Biochemist: The target is a PTS EIIB type-4 domain-containing protein from Bacillota: MVKYLRVDERLLHGQVAVTWINQVSPTSILIANDEIMENEVAKMALKMVKPAGINLAIRSVDDGAKLLNDPRTEKLQVFVIVRTVQDALRLVRQTTGIQHINIGGIKKKEGSRLVGAAVYVNDDDIETIKKLVEEVGSVEFQMVPADTPKSAKNIL

The starting design is an 86-residue minibinder: QNSVESLPDEQQVEFFGDLLDSLELPVANGQELGGDNNDALLAESPDEGMTAAQNRRRFRRLLRRFRRRASPRVRRLIRRILRILA

Predicted structure:
Amino acid sequence: MVKYLRVDERLLHGQVAVTWINQVSPTSILIANDEIMENEVAKMALKMVKPAGINLAIRSVDDGAKLLNDPRTEKLQVFVIVRTVQDALRLVRQTTGIQHINIGGIKKKEGSRLVGAAVYVNDDDIETIKKLVEEVGSVEFQMVPADTPKSAKNIL
Amino acid sequence: QNSVESLPDEQQVEFFGDLLDSLELPVANGQELGGDNNDALLAESPDEGMTAAQNRRRFRRLLRRFRRRASPRVRRLIRRILRILA
């Protein structure tokens, strides 16, 4: 089952990702991203930084959804990481049981504004986040576990 | 066009700098680099399972190839990464 879903444009990186892994205590990590499937260097870099004792799958978004829907994954505690809120919505709509979404890192881009410690959102992101709030209910901005989470429904 | 090879130099520096920082963290290295088992969620397919050592060797080969075309700054970062992965 999906224990936690995090949006982070840098996927699995540095002390931030390791801190979240320790907090979530998953059996397994799923990185769901279409672009990384064609990027061998980035894919292998993710494999190098994963902690020992935790299984890692790297899939497209659609194949990640298929893996999460496989009954054999019900016994796993899966930490899911996607790059964008749009990809998070794709997963939510293709699966069941995602109850908590963390938006931890989105880089500054044209038309964006800061809504969290490291989260910049444009109008398309905001529209997508509002759909996530409706469909999941628990959507929070939080860069690290020590931060006080900010509920998306309260600030968007 | 999402490959690291196609990124502008500054973004390549950022990518490899982030990777180096991750590999140097005591918590990230506290267990074992690249995991200690197959890197598949269900571990059912032989084609999905590679050992940590196999993944490390493959990545080192990729980095050596990448280094040949990289700027001096990126080559320096890759050299440091290769030392950690040795």

How does it sit?

Structural biologist: All structures and binding outcomes here are computed from models of the complex, not measured. The binder's first helix lays F15, F16, L19 and L23 along a hydrophobic strip formed by target V41, A42, A45, M48 and V49. Its second and third helices add F59 and L85, while a long loop reaches toward target A57, L67 and R72.

Biochemist: With that as the baseline, what is the expected affinity change for V4S + L19W + G35D?

Structural biologist: A large decrease. In the first helix, W19 still meets target A45, but neighbouring binder D18 loses its salt bridge to target R10. Near the binder's N-terminus, S4 only grazes target V41, and loop residue D35 finds no partner. Tryptophan may be too bulky, though no mutation is isolated.

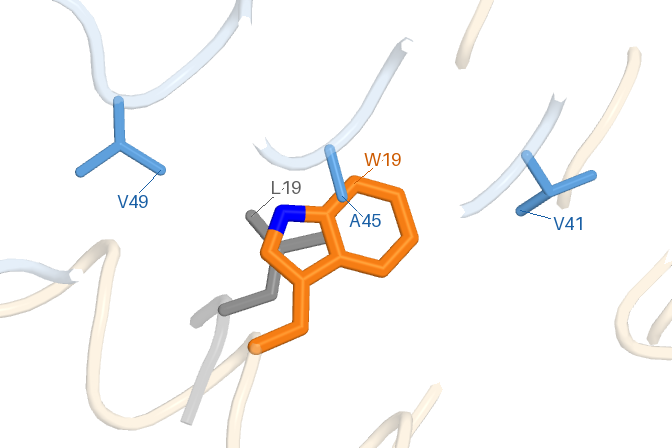
L19W, with the old side chain gray, the new one orange, and target V41, A45 and V49 blue. In every panel, a dashed line is a polar contact in that particular model; only those that persist from model to model count as bonds in the text.

Biochemist: Predict the effect of E48Q on complex formation.

Structural biologist: It is predicted to be essentially unaffected. Neutralising this loop residue removes its salt bridge to target R59, suggesting that the pair contributes little.

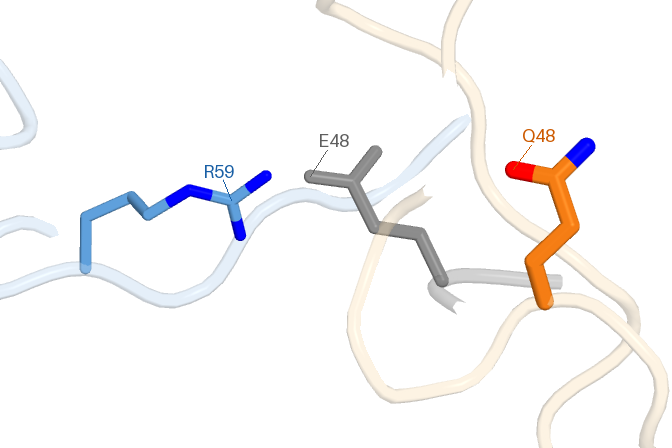
E48Q beside target R59.

Biochemist: What would you expect from L23A?

Structural biologist: Expect much weaker binding. This first-helix leucine rests against target M48 and V49, whereas alanine only brushes V49. The methyl group is probably too short to cover that hydrophobic patch.

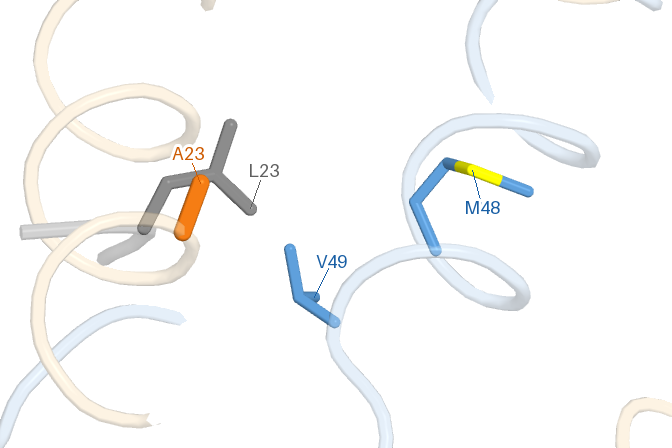
L23A with target M48 and V49.

Biochemist: Describe how E14A binds compared with the baseline.

Structural biologist: It is predicted to bind about as well. The first helix gives up its salt bridge to target K107, while contacts appear elsewhere, including binder P26 against target V18. Either the bridge matters little or those gains offset it.

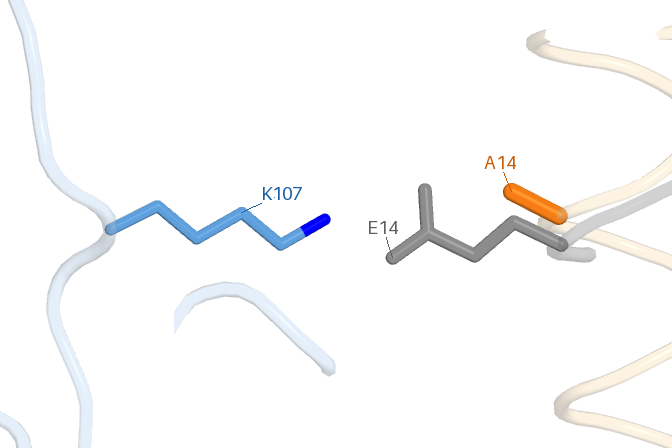
E14A beside target K107.

Biochemist: How should affinity change with E14L + F15M + D39I?

Structural biologist: A large drop is predicted. In the first helix, L14 cannot bridge to target K107, and M15 only skims target V41 and A42, where the ring sat firmly. Loop position 39 stays peripheral. Since E14A is tolerated, I suspect the missing ring, but the mutations come together.

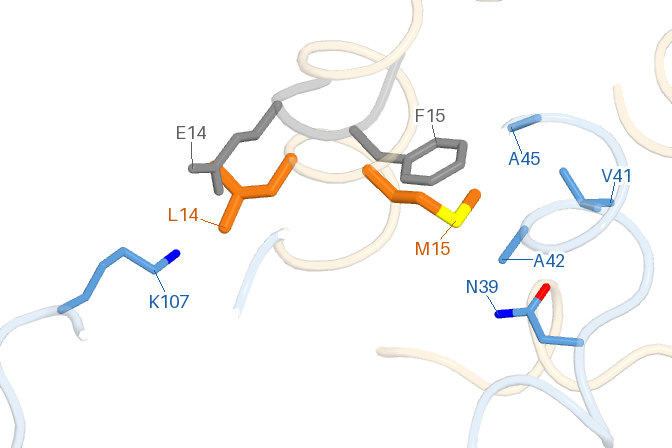
F15M and E14L with target N39, V41, A42, A45 and K107.

Biochemist: What is the prediction for complex formation with D39F + L41F + N55T?

Structural biologist: Little predicted change. In the loop, F39 takes over target S28, A57 and L76 from binder L41, while F41 turns to target R72. In the second helix, T55 keeps target M44 and adds K47 and M48. The loop seems to trade one hydrophobic anchor for another.

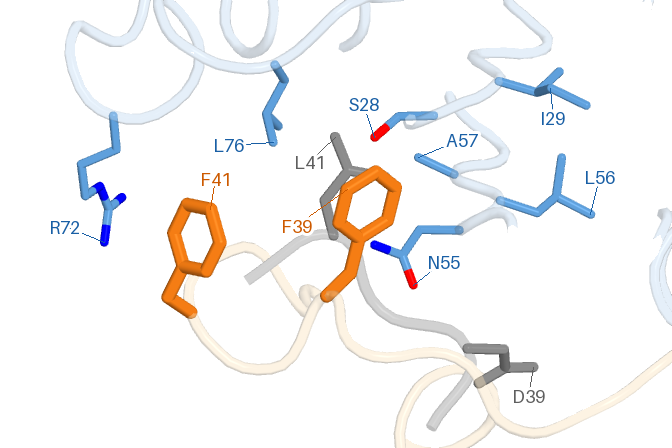
L41F and D39F near target S28, A57, R72 and L76, with the old binder overlaid on the new pose.

Biochemist: What should I expect from N38T?

Structural biologist: Expect roughly unchanged binding. This loop asparagine has only a glancing contact with target N55, and threonine has no lasting one, so there is apparently little to lose.

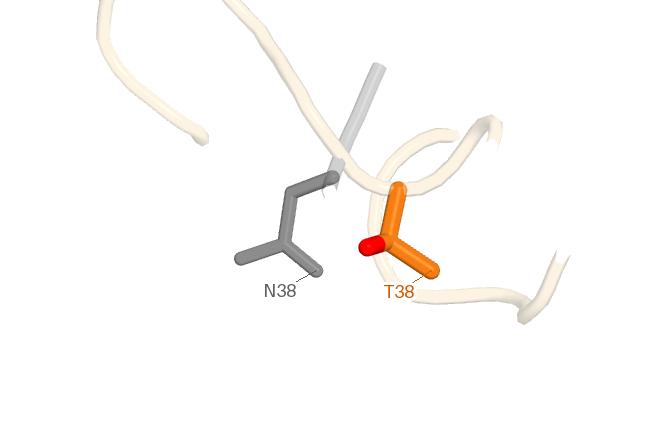
N38T, with no target residue close enough to draw.

Biochemist: How does P26L compare with the baseline?

Structural biologist: It is predicted to bind more tightly and becomes the new baseline. Proline has no stable target contact, whereas leucine settles against target V49, taking over from binder S22 and L23. Binder N29 also reaches target V18. Leucine plausibly covers the hydrophobic strip better, and restoring a backbone NH may steady the first helix.

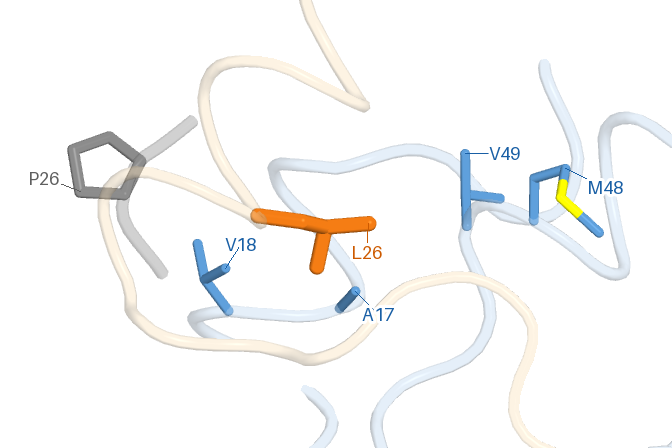
P26L near target A17, V18, M48 and V49, with the old binder overlaid on the new pose.

Biochemist: What affinity change is expected on adding D36P + D39N + R67A?

Structural biologist: An increase, so all three join the baseline. Their own contacts don't explain it: loop position 36 still grazes target K50, 39 still grazes target N55 and L76, and second-helix position 67 remains without a partner. Elsewhere, binder L41 gains a backbone hydrogen bond to target R59, and binder E44 and E48 gain salt bridges to target K43 and K47, respectively. The loop may be better seated, but no single mutation can take the credit.

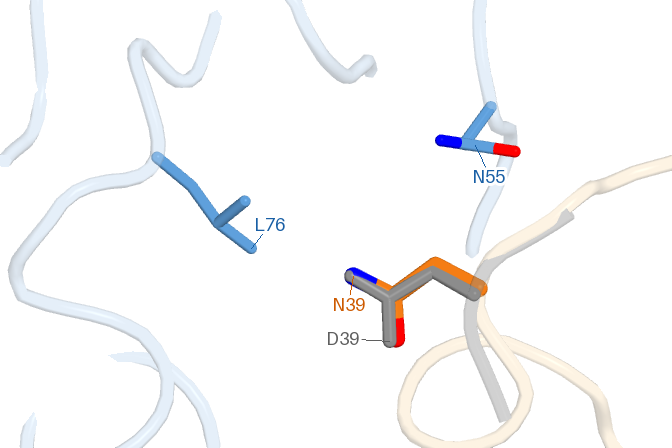
D39N with target N55 and L76.

Biochemist: Predict what L23M + L25K + N37L does to complex formation.

Structural biologist: It is predicted to be disfavoured. In the first helix, M23 loses target M48, and K25 keeps target G14 but loses Q15 and V18. In the loop, L37 shifts to target K50, lacking the amide that could hydrogen-bond to the backbone of target L56. Any of these losses could contribute.

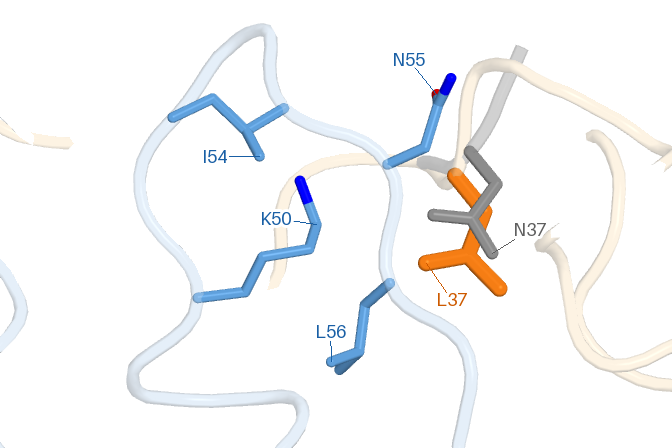
N37L with target K50, I54, N55 and L56.

Biochemist: What would you expect with L25P + E44K + L62R?

Structural biologist: Weaker binding, likely. P25 retains only target V18 and may distort the first helix. Reversing the charge at loop position 44 removes salt bridges to target K43 and K47. In the second helix, R62 keeps target V41 and M44 but loses E40, despite their opposite charges. The three effects can't be separated.

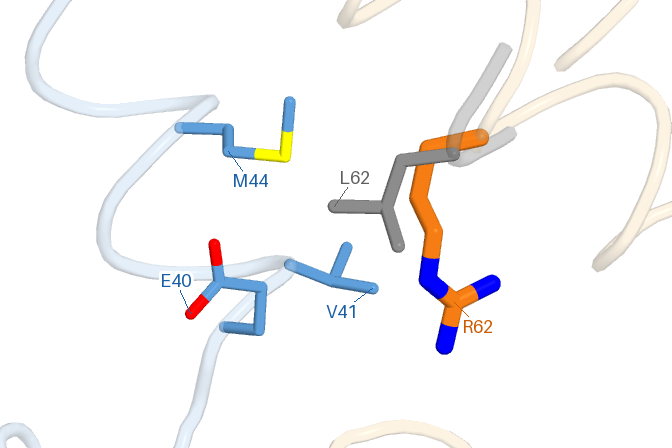
L62R with target E40, V41 and M44.

Biochemist: Describe how L25I binds relative to the baseline.

Structural biologist: Its modelled binding is much the same. Isoleucine loses target Q15 but keeps G14 and V18, so a similar aliphatic side chain seems sufficient at this first-helix site.

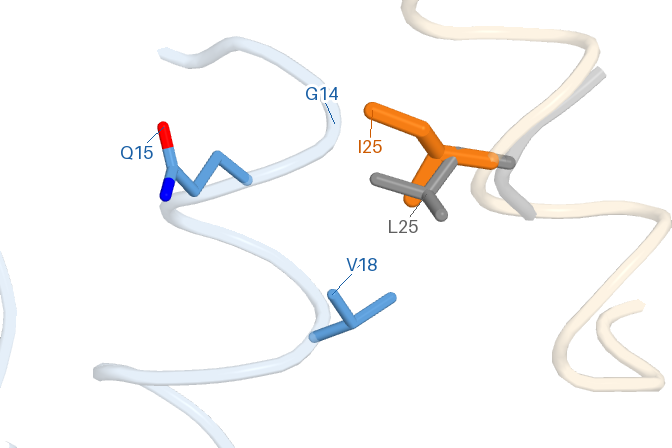
L25I with target G14, Q15 and V18.

Biochemist: What is the expected affinity change for E14H?

Structural biologist: None to speak of. As with alanine, the first helix loses its salt bridge to target K107, strengthening the inference that this pair is dispensable.

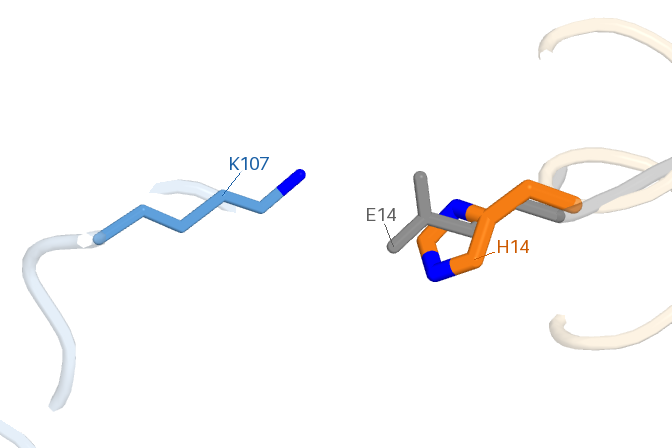
E14H beside target K107.

Biochemist: How would L19K + E48S + F66M affect complex formation?

Structural biologist: The prediction is less favourable. K19 still meets target A45, and second-helix M66 still meets target V41, but loop residue S48 loses the salt bridge to target K47. Placing a charge against the hydrophobic strip may be costly, although L19K isn't tested alone.

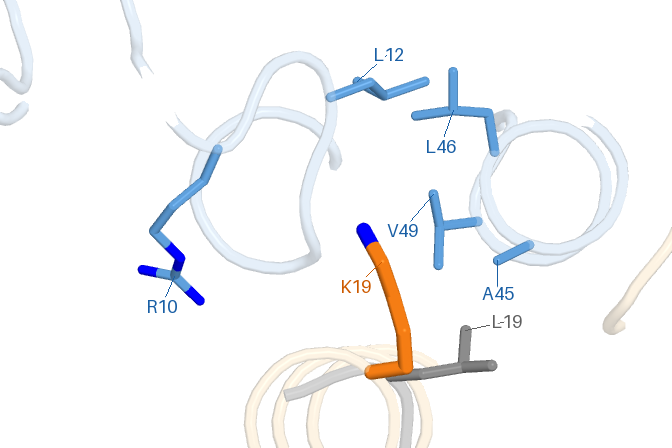
L19K with target R10, L12, A45, L46 and V49.

Biochemist: What would you expect from A43D?

Structural biologist: Expect about the same binding. Like alanine, aspartate at this loop position only skims target R59, forming no salt bridge. Binder E44 loses its bridge to target K47 at no evident net cost.

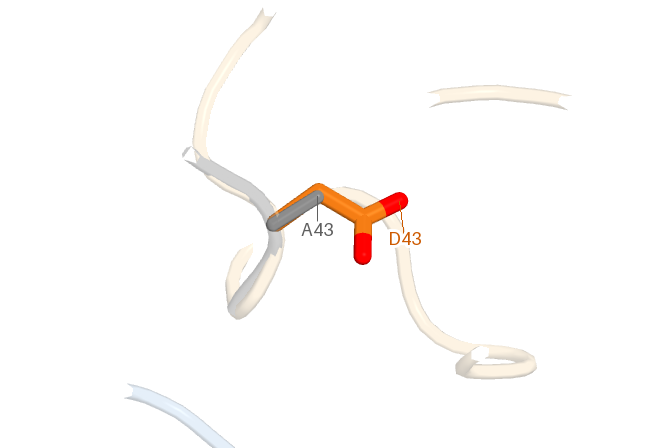
A43D, with no target residue near enough to show.

Biochemist: Which design comes out best overall?

Structural biologist: The one carrying P26L + D36P + D39N + R67A, predicted to bind far better than the start: QNSVESLPDEQQVEFFGDLLDSLELLVANGQELGGPNNNALLAESPDEGMTAAQNRRRFRRLLRRFARRASPRVRRLIRRILRILA

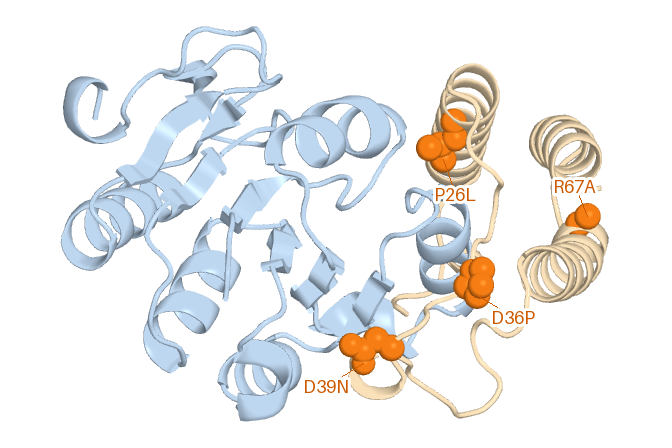
The final complex, with the target pale blue, the binder pale orange and the mutated side chains as orange spheres.

Biochemist: So what does this target want from a binder?

Structural biologist: The predictions favour hydrophobic coverage of its helical face from V41 to V49. The clearest evidence supports leucine at binder positions 23 and 26, against target M48 and V49. Combined mutations suggest keeping an aromatic ring at binder 15 and leucine at 19, while 25 accepts leucine or isoleucine. Binder F59, L62, F66 and L85 complete that surface, though none is tested alone.

In the binder's loop, the favoured arrangement has hydrophobic L41 and L42 near target L67, N37 hydrogen-bonding to the target backbone, and acidic residues at 44 and 48 facing target lysines. Binder position 14 needs no salt bridge.

Avoid shrinking binder 23 to alanine or keeping proline at 26. More tentatively, the predictions argue against bulk or charge at 19, lysine or proline at 25, and positive charge at 44 or 62.